# Substitutions in a nanobody against a DUF3800 domain-containing protein

The target is a DUF3800 domain-containing protein from Bacteroidota.

Target sequence, possibly a single domain of the protein: MLDFYLLDDDENAPGYPEETGINIIGSIDFETFERLKAKRIIPERFDYHSDFRWDKVLIQQIRNNIQEHMLNDSDVGPLLQLLDIAKAHGSGLMAFAD

Starting nanobody, numbered sequentially along the chain: EVQLVESGGGLVQAGGSLRLSCAASGRIDSSSTLGWFRQAPGKERTFVARISWGGGSTYYADSVKGRFTISRDNAKNTVYLQMNSLKPEDTAIYYCAAKVEVEEGQFKTYWGQGTQVTVSS

A model of the two together, with the target as the first chain:
Amino acid sequence: MLDFYLLDDDENAPGYPEETGINIIGSIDFETFERLKAKRIIPERFDYHSDFRWDKVLIQQIRNNIQEHMLNDSDVGPLLQLLDIAKAHGSGLMAFAD
Amino acid sequence: EVQLVESGGGLVQAGGSLRLSCAASGRIDSSSTLGWFRQAPGKERTFVARISWGGGSTYYADSVKGRFTISRDNAKNTVYLQMNSLKPEDTAIYYCAAKVEVEEGQFKTYWGQGTQVTVSS
């Protein structure tokens, strides 16, 4: 599972998940992540097996991609929940691959 | 591409000290994080300590706080782990790791080959 954490845009990315405690806000499985990339919702440059961060600008771009793709897609739900949590906190996201 | 080479492992009596070194080759920048993990026989690899390359901030596993100190020498692209008050449970292969930003917002972790530390009672 790819695990997501809140990360403010002005904070340095934590080096390792042990630094973040237990505050995972959500996860996406491999098949869902790859389908979201194939649908051009998640940019193709992001690798499920790598760590990455999404700032607020990229989060908004992904939200726009979802709107262009129609919200009734079952793959979108887990991702949209993550993006909604980030927006509610005014925050970006950090992802740690397993 | 980053390559990491650990050195300084060996056999030491309980209560003793060792200093591990990890020489990095390749691009290490201010957004990078270098650290140490260890793997005891039959156990999973576990986090020991890390240091931010740019700011030098440190973070330690609870099991080593107060006994181990991580430090860096940016000019030599080297990170160190000073291990004091060693205990038999510190016996493990110690691995150096580097997390490097390879594209904007994307990270890759590089691993060394490991160096054996054995603490005898």

All structures and binding effects described here are computed, and none has been measured.

## Variant 1: p.Thr33Leu + p.Tyr59Gly

Predicted affinity falls relative to the starting nanobody, which remains the template. In that design, Thr33 in CDR1 rests against target Gly15, and Tyr59 in CDR2 against target Glu19. The variant has no reliable docked structure. Glycine removes the aromatic ring and leucine adds bulk, so either could be responsible.

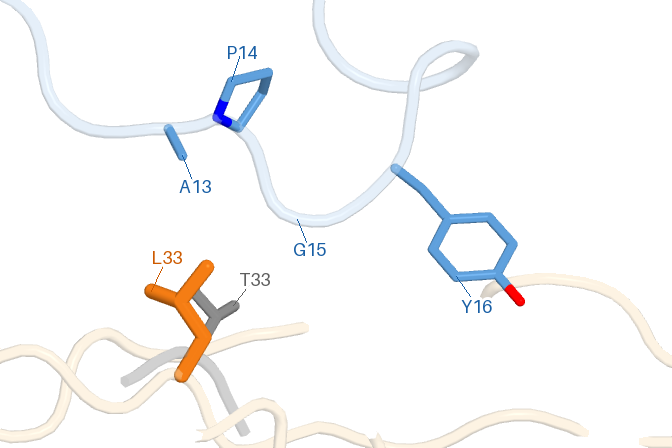
The p.Thr33Leu substitution near target Gly15 and Tyr16, with the old side chain gray, the new one orange and target residues blue. The close-ups each come from a single predicted structure, whose polar contacts are dashed; only those that persist from model to model count as bonds in the text.

## Variant 2: p.Arg50Lys

Predicted affinity falls sharply, and the template stays. The binder's Arg50, in CDR2, lies against target Tyr16 and Glu19 and forms a salt bridge with the glutamate. With lysine, the complex cannot be modelled confidently. Lysine keeps the charge but is shorter and lacks the flat guanidinium group, suggesting that charge alone is insufficient.

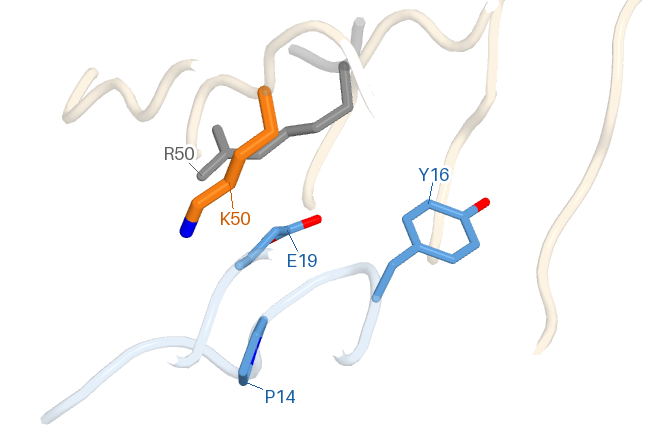
The p.Arg50Lys substitution with target Pro14, Tyr16 and Glu19.

## Variant 3: p.Tyr59Thr + p.Phe107Thr

This pair lowers predicted affinity and is set aside. The template's Phe107, in CDR3, touches target Ala13, Asp51, Phe52, Arg53 and Met94, and makes a backbone-to-backbone hydrogen bond with Asp51. The variant's placement is uncertain. Threonine is much smaller than either ring and probably covers less of the target, but the two effects cannot be separated.

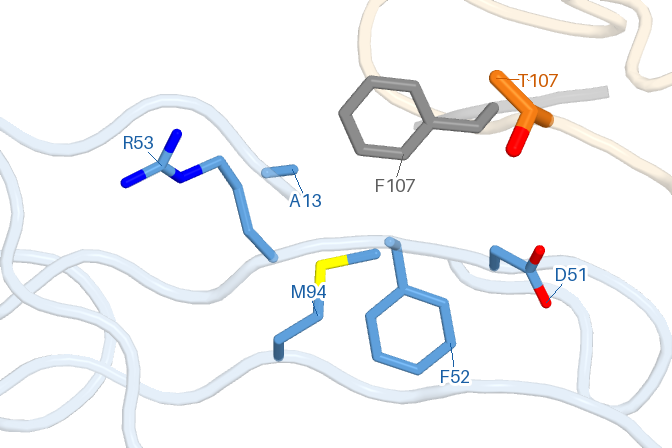
The p.Phe107Thr substitution among target Ala13, Asp51, Phe52, Arg53 and Met94.

## Variant 4: p.Phe107His

Predicted affinity rises, and this variant becomes the template. His107 keeps the backbone bond to target Asp51 but gives up phenylalanine's packing.

Other contacts shift too. The binder's Gln106 gains a hydrogen bond to the backbone of target Asp47, Thr33 reaches target Tyr16, and Lys99 settles against target Asp51. Meanwhile, Lys99 and Gln106 lose packing against target Gly15 and Arg45, respectively, and the binder's Gly105 loses its backbone bond to target Arg53. The smaller, polar ring may let CDR3 sit more favorably, although this mixed exchange gives no clear explanation.

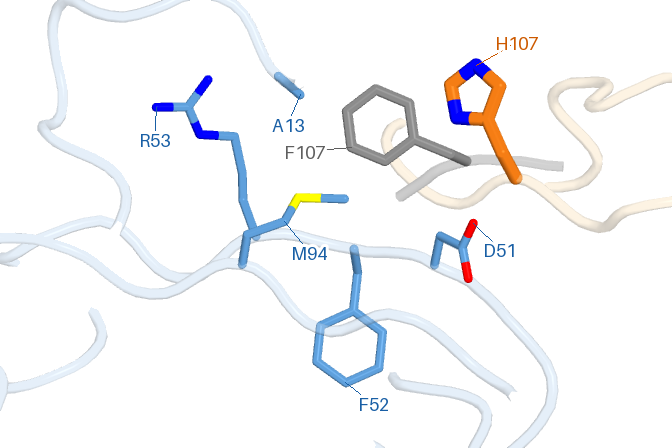
The p.Phe107His substitution among target Ala13, Asp51, Phe52, Arg53 and Met94.

## Variant 5: p.Ala98Phe + p.His107Lys

Predicted affinity falls, so the template keeps Ala98 and His107. At CDR3 position 98, phenylalanine only grazes target Tyr16, as alanine does. Lys107 preserves the backbone bond to target Asp51 but adds no salt bridge. The binder's Lys99 even gains contact with target Tyr16, so the contacts do not account for the decline.

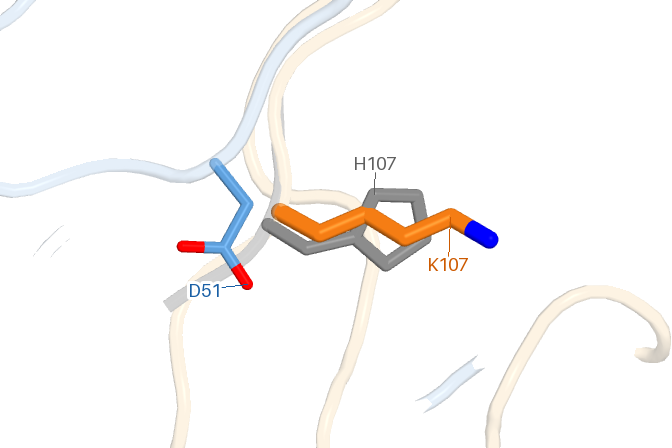
The p.His107Lys substitution beside target Asp51.

## Variant 6: p.Tyr59Phe

Predicted affinity is essentially unchanged, and the template retains tyrosine. Both rings lie against target Glu19. Because they differ only by a hydroxyl group, that group appears to contribute little here.

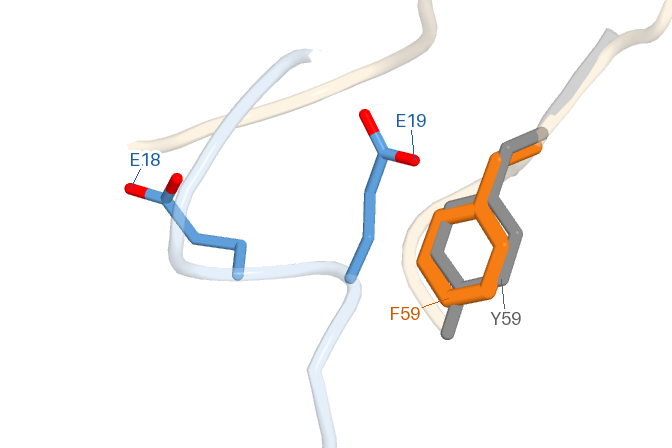
The p.Tyr59Phe substitution beside target Glu18 and Glu19.

## Variant 7: p.Lys99Arg

A steep fall in predicted affinity leaves the template in place. Its Lys99, in CDR3, hydrogen-bonds to the backbone of target Gly15 and both packs against and forms a salt bridge with target Asp51. No dependable binding mode emerges with arginine. Lysine's compact amino group may link these partners in a way that the broader guanidinium cannot.

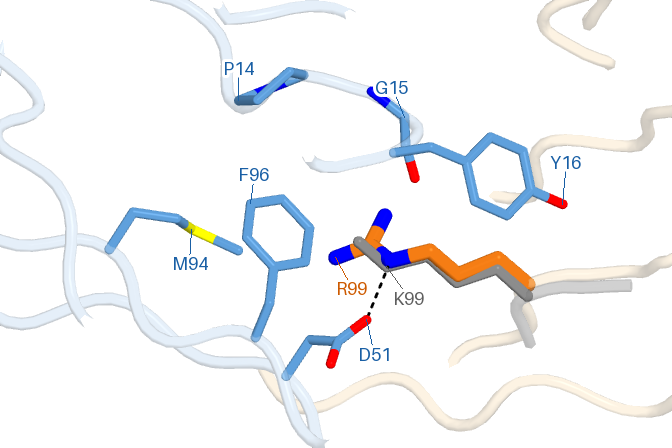
The p.Lys99Arg substitution near target Gly15, Tyr16, Asp51 and Phe96.

## Variant 8: p.Gln106Val

Predicted affinity falls markedly, and the substitution is dropped. The template's Gln106 reaches from CDR3 to a target loop, hydrogen-bonding to Ser50 and the backbone of Arg45 and Asp47 while leaning on Phe46. Valine is short and has no polar side-chain atoms to support such a network, which may be why the variant cannot be placed reliably.

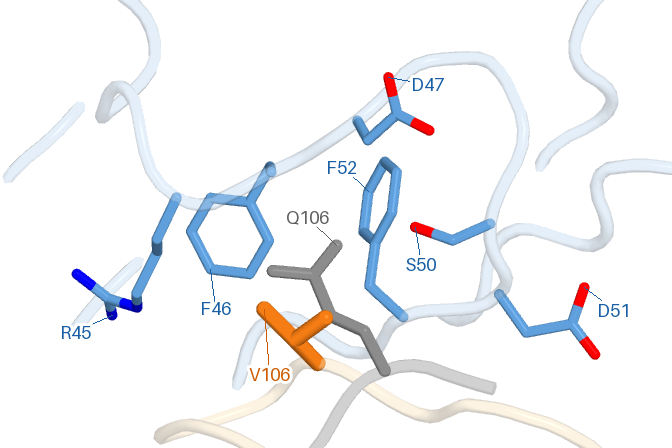
The p.Gln106Val substitution beside target Arg45, Phe46, Asp47 and Ser50.

## Variant 9: p.Arg50Tyr

Here predicted affinity falls a long way, so the template keeps Arg50. How the variant docks is unresolved. Tyrosine could in principle pack against target Tyr16, but it cannot replace the salt bridge to target Glu19. Together with the lysine result, this suggests a need for both arginine's charge and its shape.

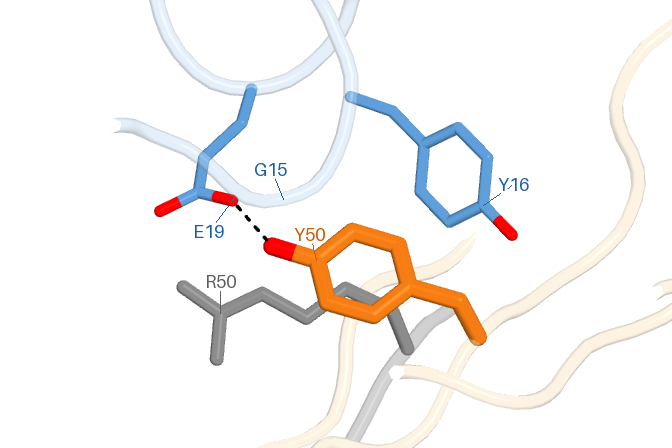
The p.Arg50Tyr substitution with target Gly15, Tyr16 and Glu19.

## Variant 10: p.Gln106Tyr + p.Lys108Tyr

The pair is rejected after a large fall in predicted affinity. In the template, Lys108 of CDR3 forms a salt bridge with target Asp47 and lies along target His49 and Ser50, on the same loop that Gln106 holds. The variant yields no trustworthy complex. Rigid rings replace both the amide and the charge, and either loss could matter.

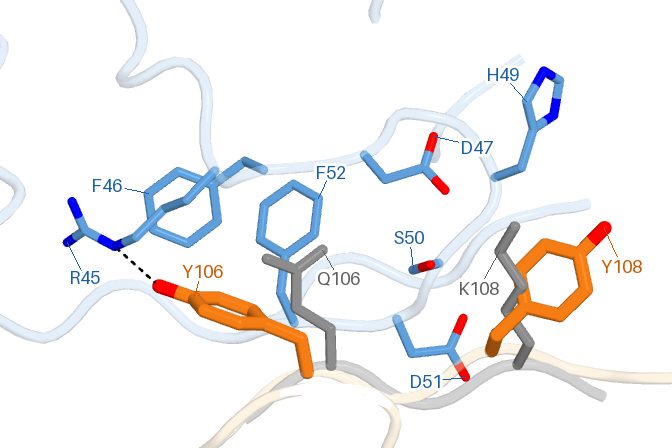
The p.Gln106Tyr + p.Lys108Tyr substitutions near target Arg45, Phe46, Asp47, His49 and Ser50.

## Variant 11: p.Arg50Lys

On the His107 template, this substitution makes predicted affinity fall steeply and is not kept. As in variant 2, the binder cannot be positioned with confidence. The change in CDR3 apparently does not relieve its dependence on arginine against target Tyr16 and Glu19.

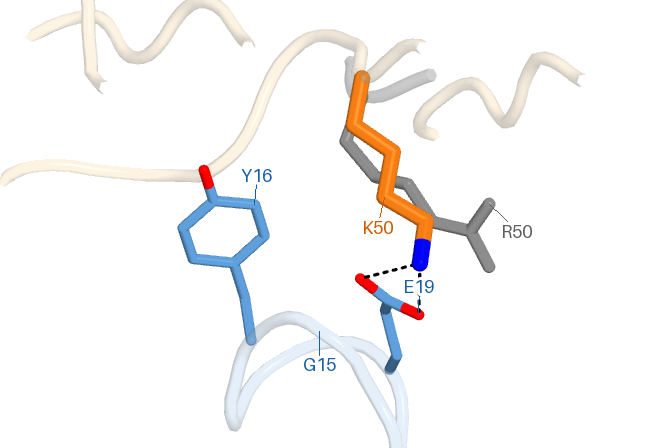
The p.Arg50Lys substitution with target Gly15, Tyr16 and Glu19.

## Variant 12: p.His107Asn

Predicted affinity falls, and histidine stays. Asn107 makes the same backbone bond to target Asp51, so the contacts leave the difference unexplained. Since phenylalanine and asparagine both fare worse than histidine, a small ring that is also polar may suit this position.

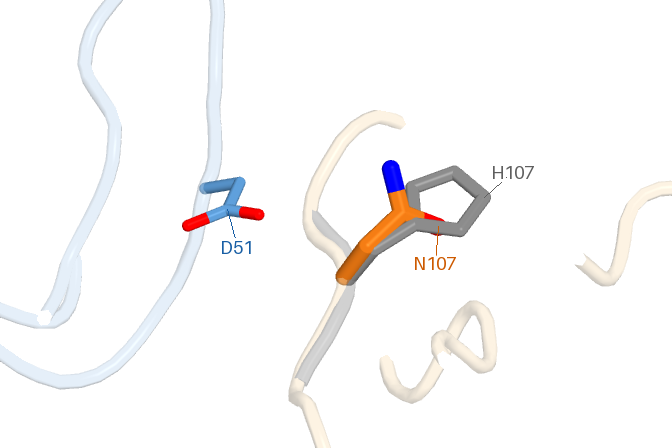
The p.His107Asn substitution beside target Asp51.

## Variant 13: p.Arg50Lys + p.Tyr59Leu

Predicted affinity falls far below that of the template, which is retained. Both original residues contact target Glu19, and without them the binding mode is uncertain. Because p.Arg50Lys causes a large predicted loss by itself, this variant reveals little about Leu59.

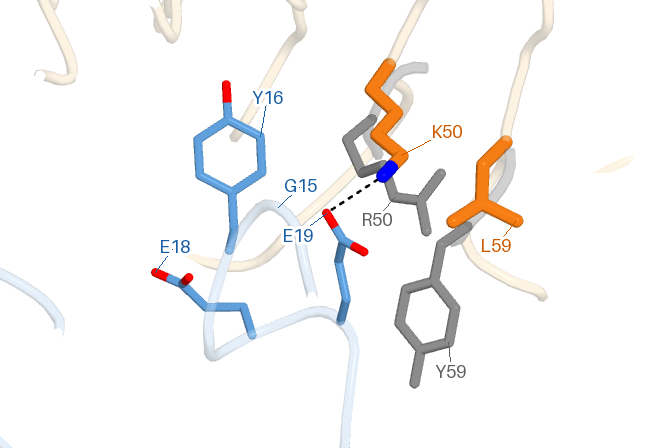
The p.Arg50Lys + p.Tyr59Leu substitutions near target Tyr16, Glu18 and Glu19.

## Variant 14: p.Thr33Leu

With this substitution, predicted affinity rises, and Leu33 joins His107 in the template. Threonine touches target Gly15 and Tyr16, whereas leucine touches only Gly15. The binder's Lys99 gains packing against Tyr16, and its Arg50 loses packing against target Glu19 while keeping the salt bridge.

Leucine may cover the exposed backbone at the glycine better, though the contacts do not establish this. The result casts suspicion on p.Tyr59Gly in variant 1, with the caveat that the templates differ.

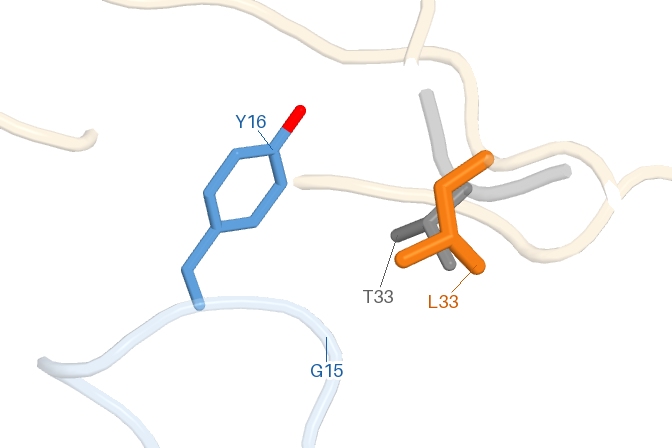
The p.Thr33Leu substitution beside target Gly15 and Tyr16.

## Variant 15: p.Lys99Ser + p.Gly105Lys

Predicted affinity falls heavily, and neither substitution is carried forward. No convincing complex is obtained. Serine lacks the reach and charge with which Lys99 links target Gly15 and Asp51. The binder's Gly105 only brushes target Asp51, Phe52 and Arg53, but lysine there could crowd that stretch or restrict the CDR3 backbone. Either explanation is possible.

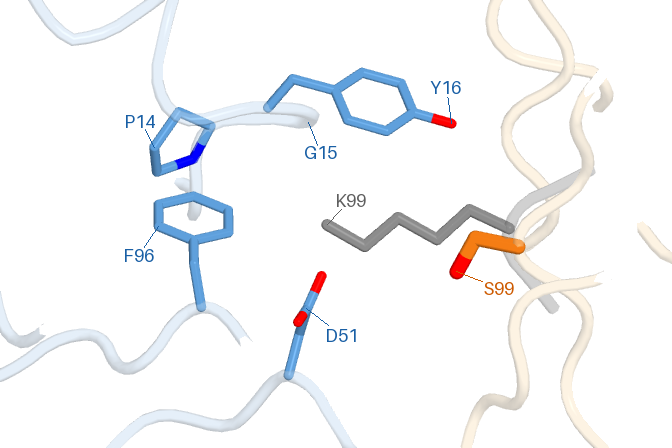
The p.Lys99Ser substitution near target Gly15, Tyr16 and Asp51, with the variant superimposed on the template's pose.

## Variant 16: p.Tyr59Phe + p.Thr109Gln

Predicted affinity rises, and both substitutions enter the template. In CDR3, Thr109 scarcely reaches target Tyr16, whereas the longer Gln109 packs against it and forms a hydrogen bond. Phe59 contacts target Glu18 as well as Glu19, and the binder's Gln106 gains contact with target Phe52. Although p.Tyr59Phe is neutral on an earlier template, p.Thr109Gln is not tested alone, so the gain belongs to the pair.

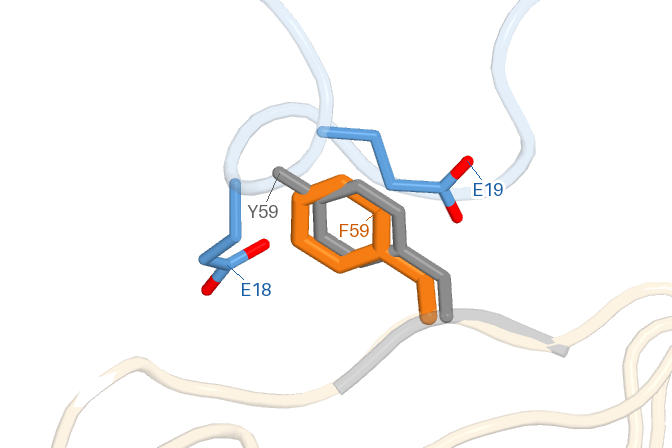
The p.Tyr59Phe substitution beside target Glu18 and Glu19.

## Variant 17: p.Gln109Leu

Predicted affinity falls, and the template keeps glutamine. Leu109 still packs against target Tyr16, but the hydrogen bond disappears. This comparison between side chains of similar size suggests that the amide contributes something that packing alone does not.

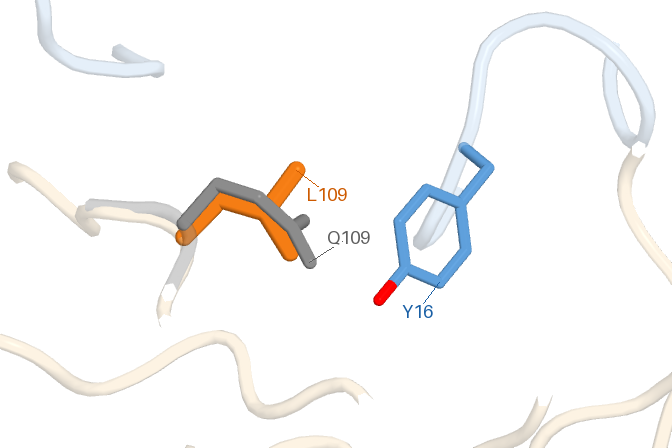
The p.Gln109Leu substitution beside target Tyr16.

## Variant 18: p.Leu33Tyr

Predicted affinity holds about level, so leucine remains. Tyr33 keeps the contact with target Gly15 and adds a hydrogen bond to the backbone of target Ala13, while the binder's Arg50 regains packing against target Glu19. These additions bring no clear benefit, perhaps because the new bond merely replaces one to water.

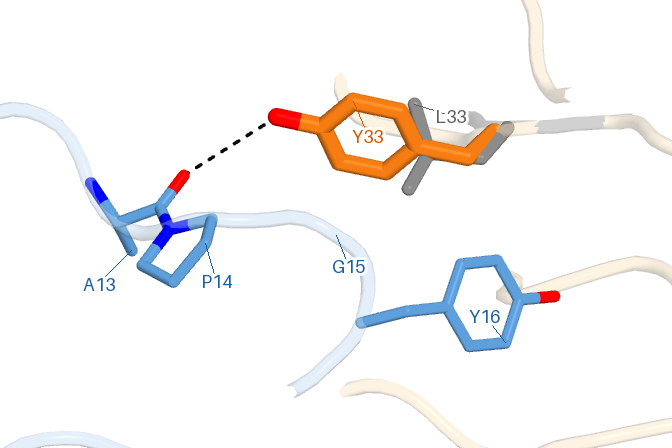
The p.Leu33Tyr substitution near target Ala13, Pro14, Gly15 and Tyr16.

## The resulting design

The best design is variant 16, carrying p.Thr33Leu + p.Tyr59Phe + p.Phe107His + p.Thr109Gln. Its predicted affinity is far above that of the starting nanobody, and its interface is modelled with confidence.

Final sequence: EVQLVESGGGLVQAGGSLRLSCAASGRIDSSSLLGWFRQAPGKERTFVARISWGGGSTFYADSVKGRFTISRDNAKNTVYLQMNSLKPEDTAIYYCAAKVEVEEGQHKQYWGQGTQVTVSS

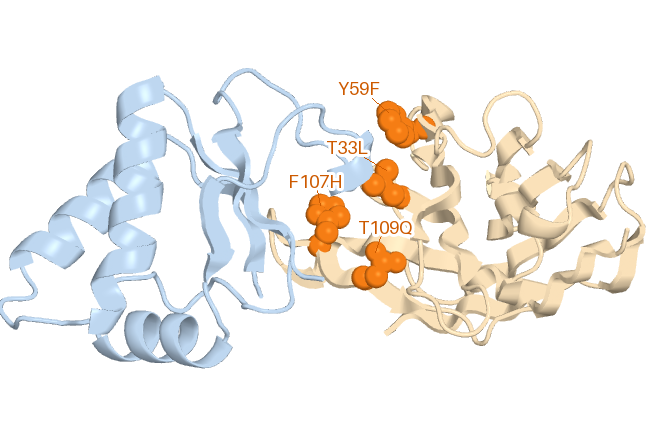
The final complex, with the target pale blue, the binder pale orange and side chains that differ from the start shown as orange spheres.

## What the target asks of a binder

Around target Gly15, Tyr16, Glu18 and Glu19, the predictions favor close packing combined with specific polar partners. On the binder, these are Arg50 for the salt bridge to Glu19 and Gln109 for the hydrogen bond to Tyr16. Position 33 takes leucine or tyrosine over Gly15, and position 59 takes either phenylalanine or tyrosine beside Glu19. The binder's framework residues Phe37 and Phe47 also lie against Tyr16, but their importance is untested.

Along the target's stretch from Arg45 to Phe52, the predictions favor a polar CDR3. Its Lys99 links Asp51 to the Gly15 backbone, Gln106 bonds to the backbone of Arg45 and Asp47, and His107 pairs with the backbone of Asp51. The binder's Lys108 supplies a salt bridge to Asp47, although it is never varied alone.

The predictions argue against exchanging arginine and lysine at binder positions 50 and 99, removing the charge at 50, replacing the amides at 106 and 109 with hydrophobic side chains, or trading His107 for asparagine or phenylalanine. They give no support to small residues at 59, though these appear only in combinations. Overall, they favor side chains whose shape and polar groups match a particular target partner over added bulk or contact alone.